# Tuning a helical minibinder against a GCN5-related acetyltransferase

The target is a GCN5-related N-acetyltransferase from Burkholderiaceae, though the sequence used here may represent just one domain of it. The binding site runs from a short helix, through a pair of prolines, along a strand and into a loop. Facing it is an 80-residue minibinder with two helices.

Target sequence: MTMTTIRVSDTEVQVERTLYTFAQKNDADAFQRCLADSSIDSCYRTHPPLSAQPTLPDAQPDDPARGSTISPSLGGMP

Starting binder: SNSHRLRRERRRLNRQANRLMRQHAKKHARLKELEALIAAGAASAAQRRERRRLEREADRLFAQIMRIHRQIEAILEKLA

In silico complex, binder last:
Amino acid sequence: MTMTTIRVSDTEVQVERTLYTFAQKNDADAFQRCLADSSIDSCYRTHPPLSAQPTLPDAQPDDPARGSTISPSLGGMP
Amino acid sequence: SNSHRLRRERRRLNRQANRLMRQHAKKHARLKELEALIAAGAASAAQRRERRRLEREADRLFAQIMRIHRQIEAILEKLA
């Protein structure tokens, strides 16, 4: 089980596609150290983050024609 | 609009998970306090019971949070 971890800031650690935010730097430090030796489930339990959000590579480009709902005739198409 | 619905659902699930994560973190902080008292030999019987109750509650919250994160990952896969 290989996990990619990135320290984003004093209180943010990204693990794979998820950005975890912590109350204090020490909490993020401990979480990151834990991941070197243990599973994310274990480290989450022992050093719980306050929040998590997906790290979207980007907002999906808002394709006018792709907004699935609107894949119609594209009347306003340039 | 399938992707719009999926993004809305993902955001809703994310908010739910974050609410539970804050609850979990509060219980965890109290657990650390109780564990320190127990280790120092200073915990009352009531505090030892509270520690066991909070362990169960935190475990239940953790399981809920992990399930929601799996749902979010599934949505992200569909959006990729």

All structures and binding effects here are computed estimates that only experiments could confirm. Each variant is built from and compared with the reference, meaning the best design so far. Substitutions are always in the binder.

## 1. L76I

L76, on the binder's second helix, rests against target P54. Would one anticipate the L76I variant to bind less well than the reference?

Prediction: No, comparable binding is anticipated.

Isoleucine keeps the P54 contact, suggesting that either branched hydrocarbon can cover the proline ring. With no clear gain, leucine stays.

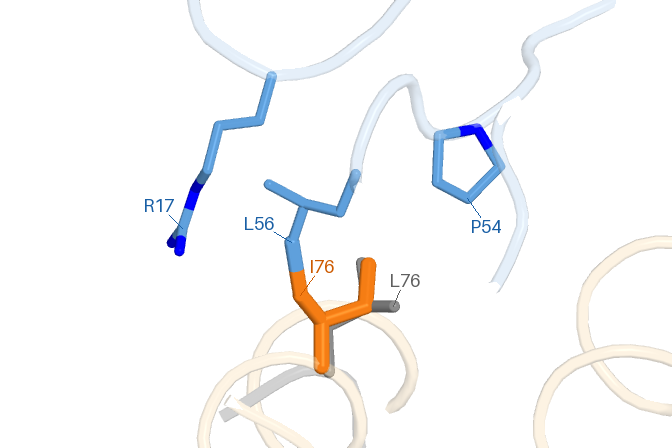
L76I with target R17, P54 and L56; close-ups show the old side chain in gray, the new one in orange and target residues in blue. Only one of the repeated predictions is pictured each time, with dashes for its possible hydrogen bonds; the text goes by what most predictions agree on, which may be fewer bonds.

## 2. L76N

The same leucine over target P54 now becomes a polar residue of similar size. What is the expected affinity change for L76N?

Prediction: A decrease.

Asparagine makes no lasting contact with the target. Since isoleucine is tolerated, this spot probably calls for a hydrophobic side chain. Leucine is kept.

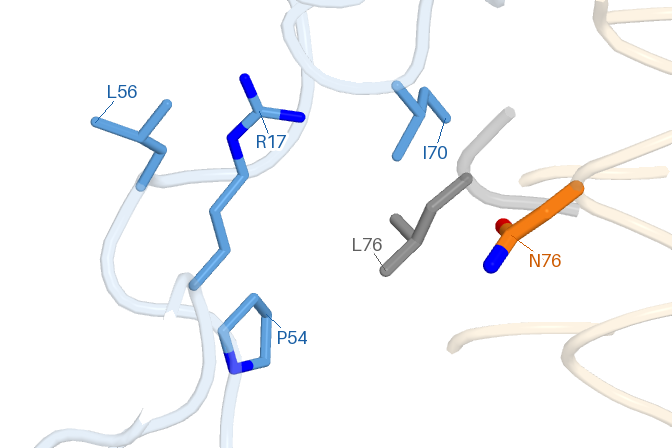
L76N with target R17, P54, L56 and I70.

## 3. S1P, M21S and I65Y

Binder S1 has no stable target contact. M21, on the first helix, lies across target Y44 and P49 through A52, while I65, on the second, grazes Y44. Is this variant predicted to have enhanced affinity?

Prediction: No, greatly diminished.

No reliable binding arrangement emerges, and the variant is dropped. Serine may be too short to cover methionine's broad patch, but the three effects cannot be separated.

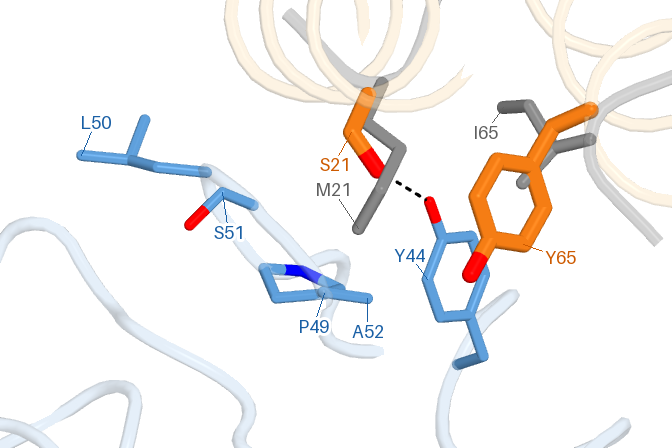
M21S and I65Y with target Y44, P49, L50, S51 and A52.

## 4. N18D, R22E and E73I

On the first helix, N18 sits against target S51 and hydrogen-bonds to the A52 backbone, and R22 brushes L50. E73, on the second, has no steady partner. Would one anticipate weaker binding from this variant?

Prediction: Yes, much weaker.

The binder has no dependable placement, so the set is discarded. Aspartate lacks asparagine's hydrogen-bond donor, which could matter beside a strand backbone, though N18D is not tested alone.

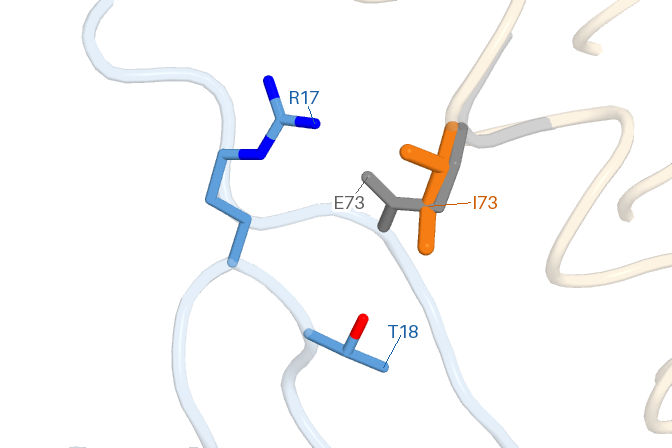
E73I with target R17 and T18, with the variant laid onto the earlier design's pose.

## 5. R7Q, R22L and F62D

Binder R7 has no persistent target contact, and R22 only skims target L50. F62, on the second helix, nestles against D41, Y44 and R45 of the target's helix. What affinity change is expected?

Prediction: A large decrease.

The modelled complex is too uncertain to read, and the reference stands. F62D trades an aromatic ring for a negative charge near target D41, a plausible but unproven cause.

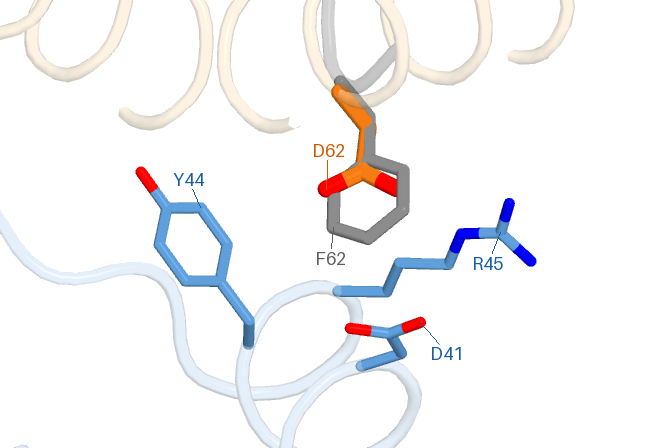
F62D with target D41, Y44 and R45, with the variant laid onto the earlier design's pose.

## 6. R22Y

Here R22, at the fringe of target L50, changes alone. Does the R22Y variant show enhanced predicted affinity?

Prediction: No, diminished.

Tyrosine makes the same marginal contact, so the interface offers no clear explanation. Arginine remains.

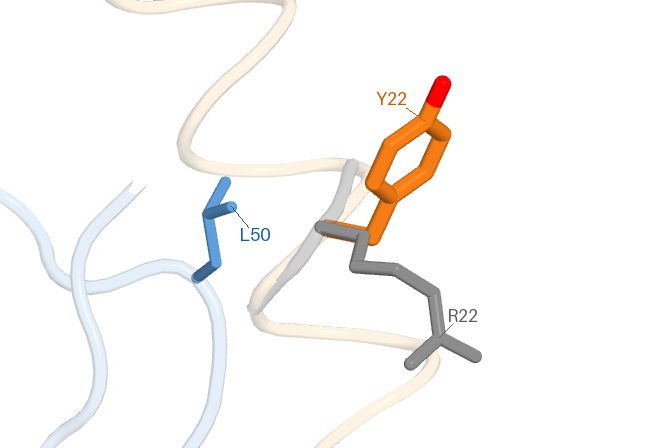
R22Y with target L50.

## 7. R7P, I65Y and E77F

Neither R7, on the first helix, nor E77, on the second, holds the target steadily, and I65 lightly touches target Y44. Would one anticipate this variant to bind less well?

Prediction: Yes, far weaker binding is anticipated.

No convincing complex forms, and nothing is carried forward. Proline could disrupt the first helix, while I65Y also appears in variant 3. Either or both might contribute, as might E77F.

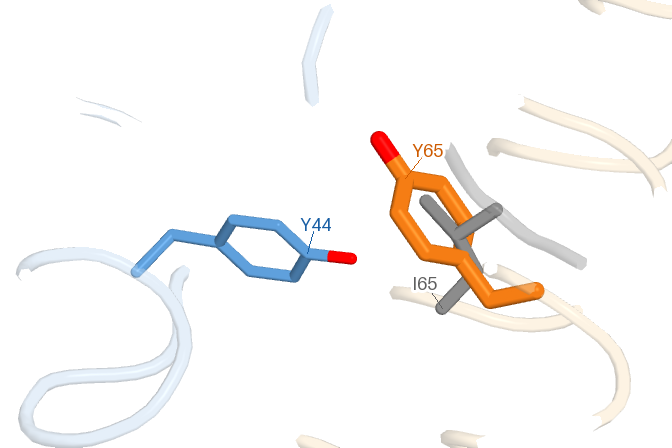
I65Y with target Y44.

## 8. A25K

A25, on the first helix, is just within reach of target P48, P49 and L50. What is the expected affinity change for A25K?

Prediction: A decrease.

Lysine does lie against L50, but a long side chain may crowd a place where the helix passes close to the target. Alanine stays.

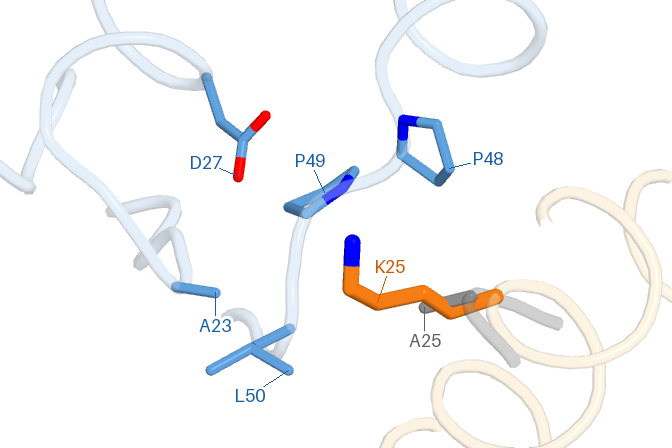
A25K with target A23, D27, P48, P49 and L50.

## 9. S1G

S1, at the binder's N-terminus, has no regular contact with the target. Is S1G predicted to enhance affinity?

Prediction: No, affinity is diminished.

Glycine finds no partner either. The binder shifts and its I65 settles against target Y44, but that does not account for the decline. Serine is retained.

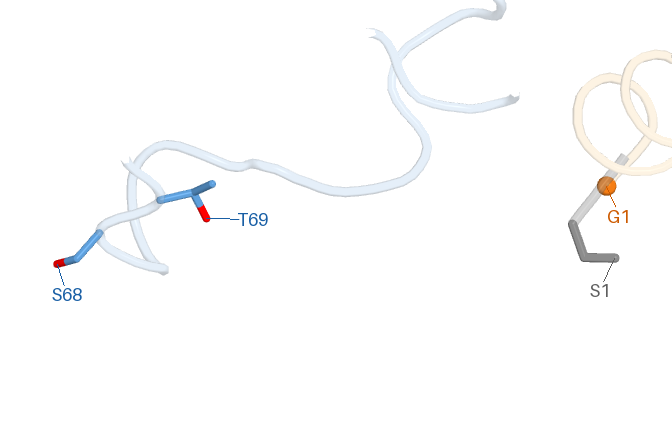
S1G with target S68 and T69.

## 10. I65M

I65, which grazes target Y44, is replaced on its own. Would one anticipate I65M to bind less well than the reference?

Prediction: Yes, much less well.

This conservative-looking substitution leaves no trustworthy binding arrangement, which so light a contact hardly explains. Since both I65Y variants also fare badly, isoleucine's shape may help support the binder's own helices. It stays.

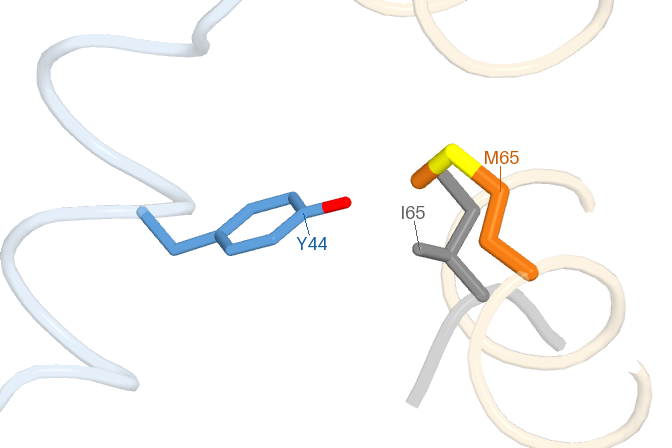
I65M with target Y44.

## 11. M66R

M66, on the second helix, leans on target Y44. What affinity change is expected for M66R?

Prediction: None to speak of.

Arginine gives up the Y44 contact and forms a salt bridge with target D41. The two interactions seem to be a roughly even trade, and methionine is kept.

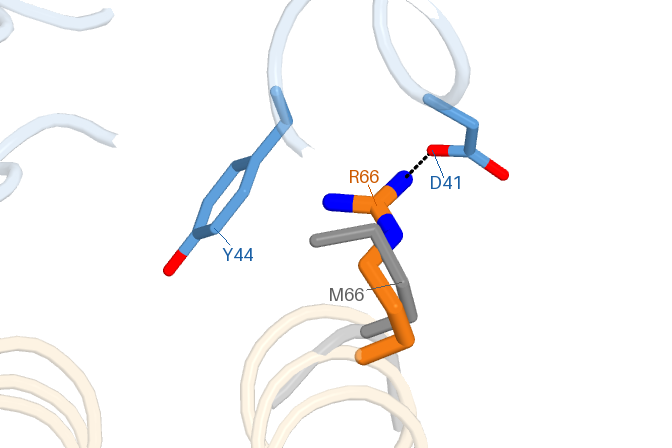
M66R with target D41 and Y44.

## 12. N2Q, N14Q and N18F

Of these first-helix asparagines, N2 has no stable target partner. N14 and N18 both hydrogen-bond to the backbone of target A52, and N18 also meets S51. Does this variant show enhanced predicted affinity?

Prediction: No, sharply diminished.

The binder cannot be placed reliably, and the set is rejected. Phenylalanine's ring cannot replace the hydrogen bond, and glutamine may overshoot, but no single substitution can be blamed.

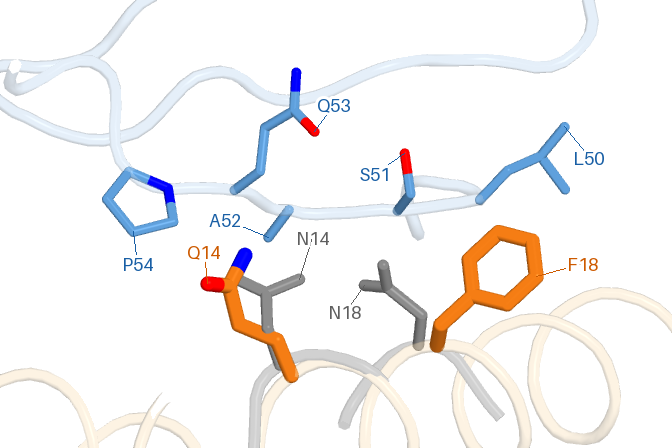
N18F and N14Q with target L50, S51, A52, Q53 and P54.

## 13. R10I

R10, on the first helix, makes only glancing contact with target P54. Would one anticipate R10I to bind less well than the reference?

Prediction: No, one would anticipate better binding.

Isoleucine sits against target L56. The binder also shifts, bringing its N14 onto target P54 and its L79 onto P57. A compact hydrophobic side chain probably suits this leucine and proline surface better than a flexible charged one. R10I becomes the reference.

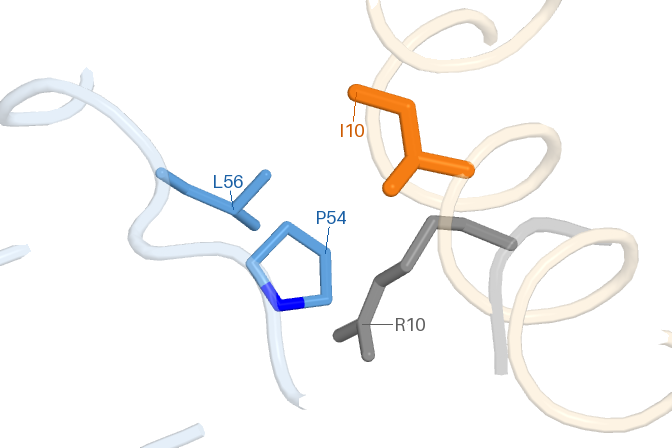
R10I with target P54 and L56.

## 14. A25I

The small A25, bordering target P48, P49 and L50, now becomes a larger hydrophobic residue. What is the expected affinity change for A25I?

Prediction: A decrease.

Isoleucine contacts P48 and L50, while binder M21 loses its hold on L50. Both lysine and isoleucine add contact here yet fare worse, which suggests limited room. Alanine is kept.

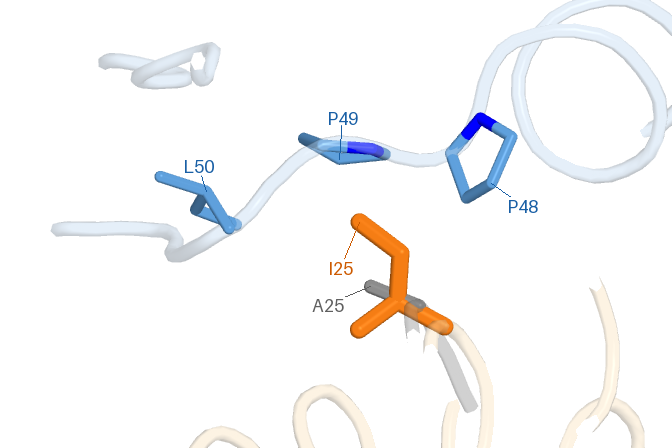
A25I with target P48, P49 and L50.

## 15. A40S, E73S and E77D

A40, on the first helix, and E73 and E77, on the second, all lack steady target contacts. Is this variant predicted to have enhanced affinity?

Prediction: Yes, enhanced.

Binder S73 hydrogen-bonds to target R17 through both backbone and side chain, and D77 forms a salt bridge with the same arginine. S40 remains unengaged. The shorter side chains may position their oxygens better for R17, although no substitution is isolated. All three enter the reference.

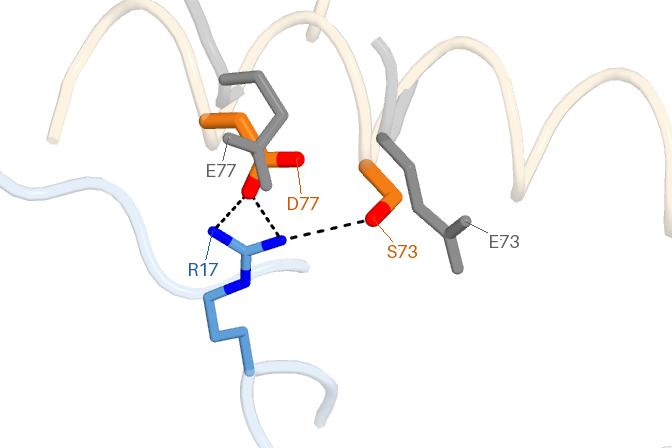
E73S and E77D with target R17.

## 16. S1Y

The terminal S1, with no steady target partner, becomes a bulky aromatic. Would one anticipate weaker binding from S1Y?

Prediction: Yes, far weaker.

Tyrosine makes no lasting contact either, so the interface does not explain the loss. Serine stays.

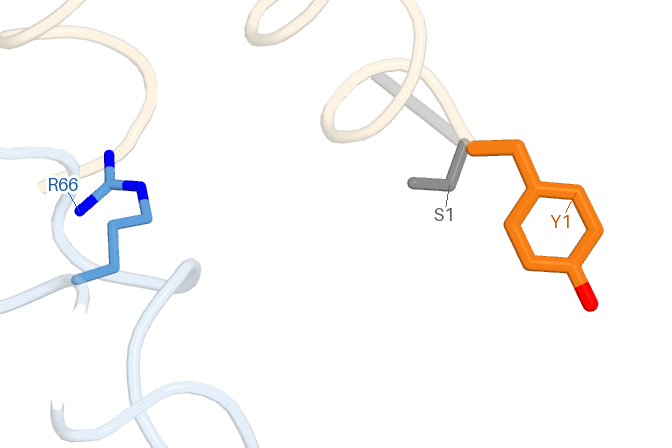
S1Y with target R66.

## 17. M21R

M21 spans target Y44, P49, L50, S51 and A52 in the starting design and is still present in the reference. What is the expected affinity change for M21R?

Prediction: An increase.

Arginine keeps contact with Y44, S51 and A52 and adds a hydrogen bond to Y44. It lets go of P49 and L50, and binder S73 loses its side-chain hydrogen bond to target R17. Arginine's long stem probably preserves much of methionine's packing while its polar tip engages the tyrosine. M21R is adopted.

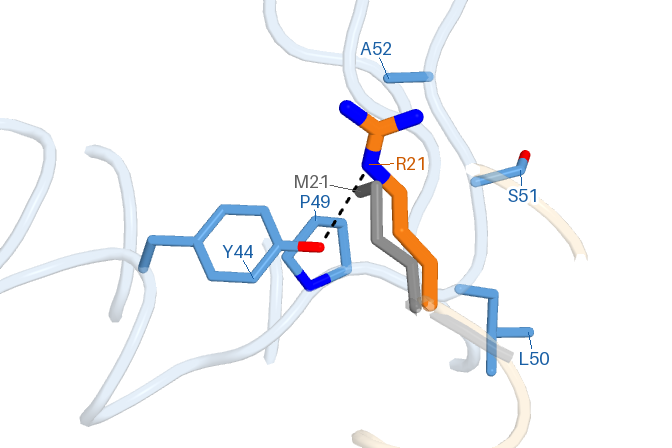
M21R with target Y44, P49, L50, S51 and A52.

## What this target wants from a binder

The best design carries R10I, M21R, A40S, E73S and E77D. It is predicted to bind far better than the starting design, with a confidently modelled interface.

Final binder: SNSHRLRREIRRLNRQANRLRRQHAKKHARLKELEALIASGAASAAQRRERRRLEREADRLFAQIMRIHRQISAILDKLA

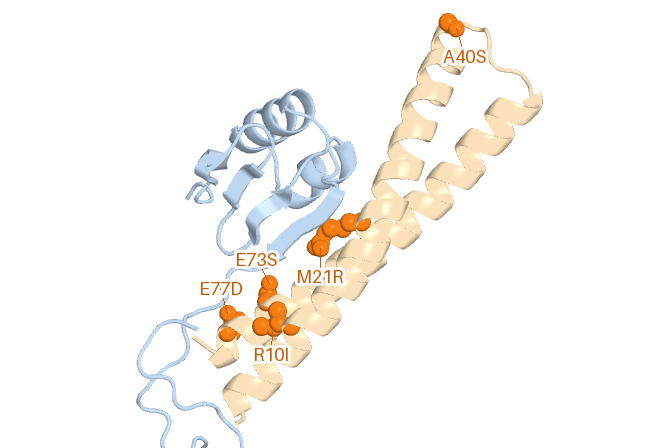
The whole final complex, with the target in pale blue, the binder in pale orange and side chains that differ from the start as orange spheres.

The predictions favor hydrophobic cover for target P54, L56 and P57, supplied by binder I10, I72, L76 and L79. Binder R7 also lies against L56 and hydrogen-bonds to the P57 backbone. Beside this patch, target R17 pairs with an acidic side chain, binder D77.

Along the target's strand, the models favor keeping the short amides of binder N14 and N18 for the A52 backbone. Position 21 does best with a long side chain whose polar tip reaches target Y44. At the target's helix, binder F62 provides an aromatic face for D41, Y44 and R45, while H24 and H28 meet P48 and H28 bonds to the R45 and T46 backbone. Support for N14, N18 and F62 comes from contacts and combined substitutions, and the histidines are untested.

The predictions disfavor extra bulk at binder position 25, a polar residue such as asparagine at 76, and the replacements tried for S1, R22 and I65, whose importance the contacts do not explain. An added contact does not by itself make a better design: the favored substitutions appear to match both the chemistry of the target surface and the room available.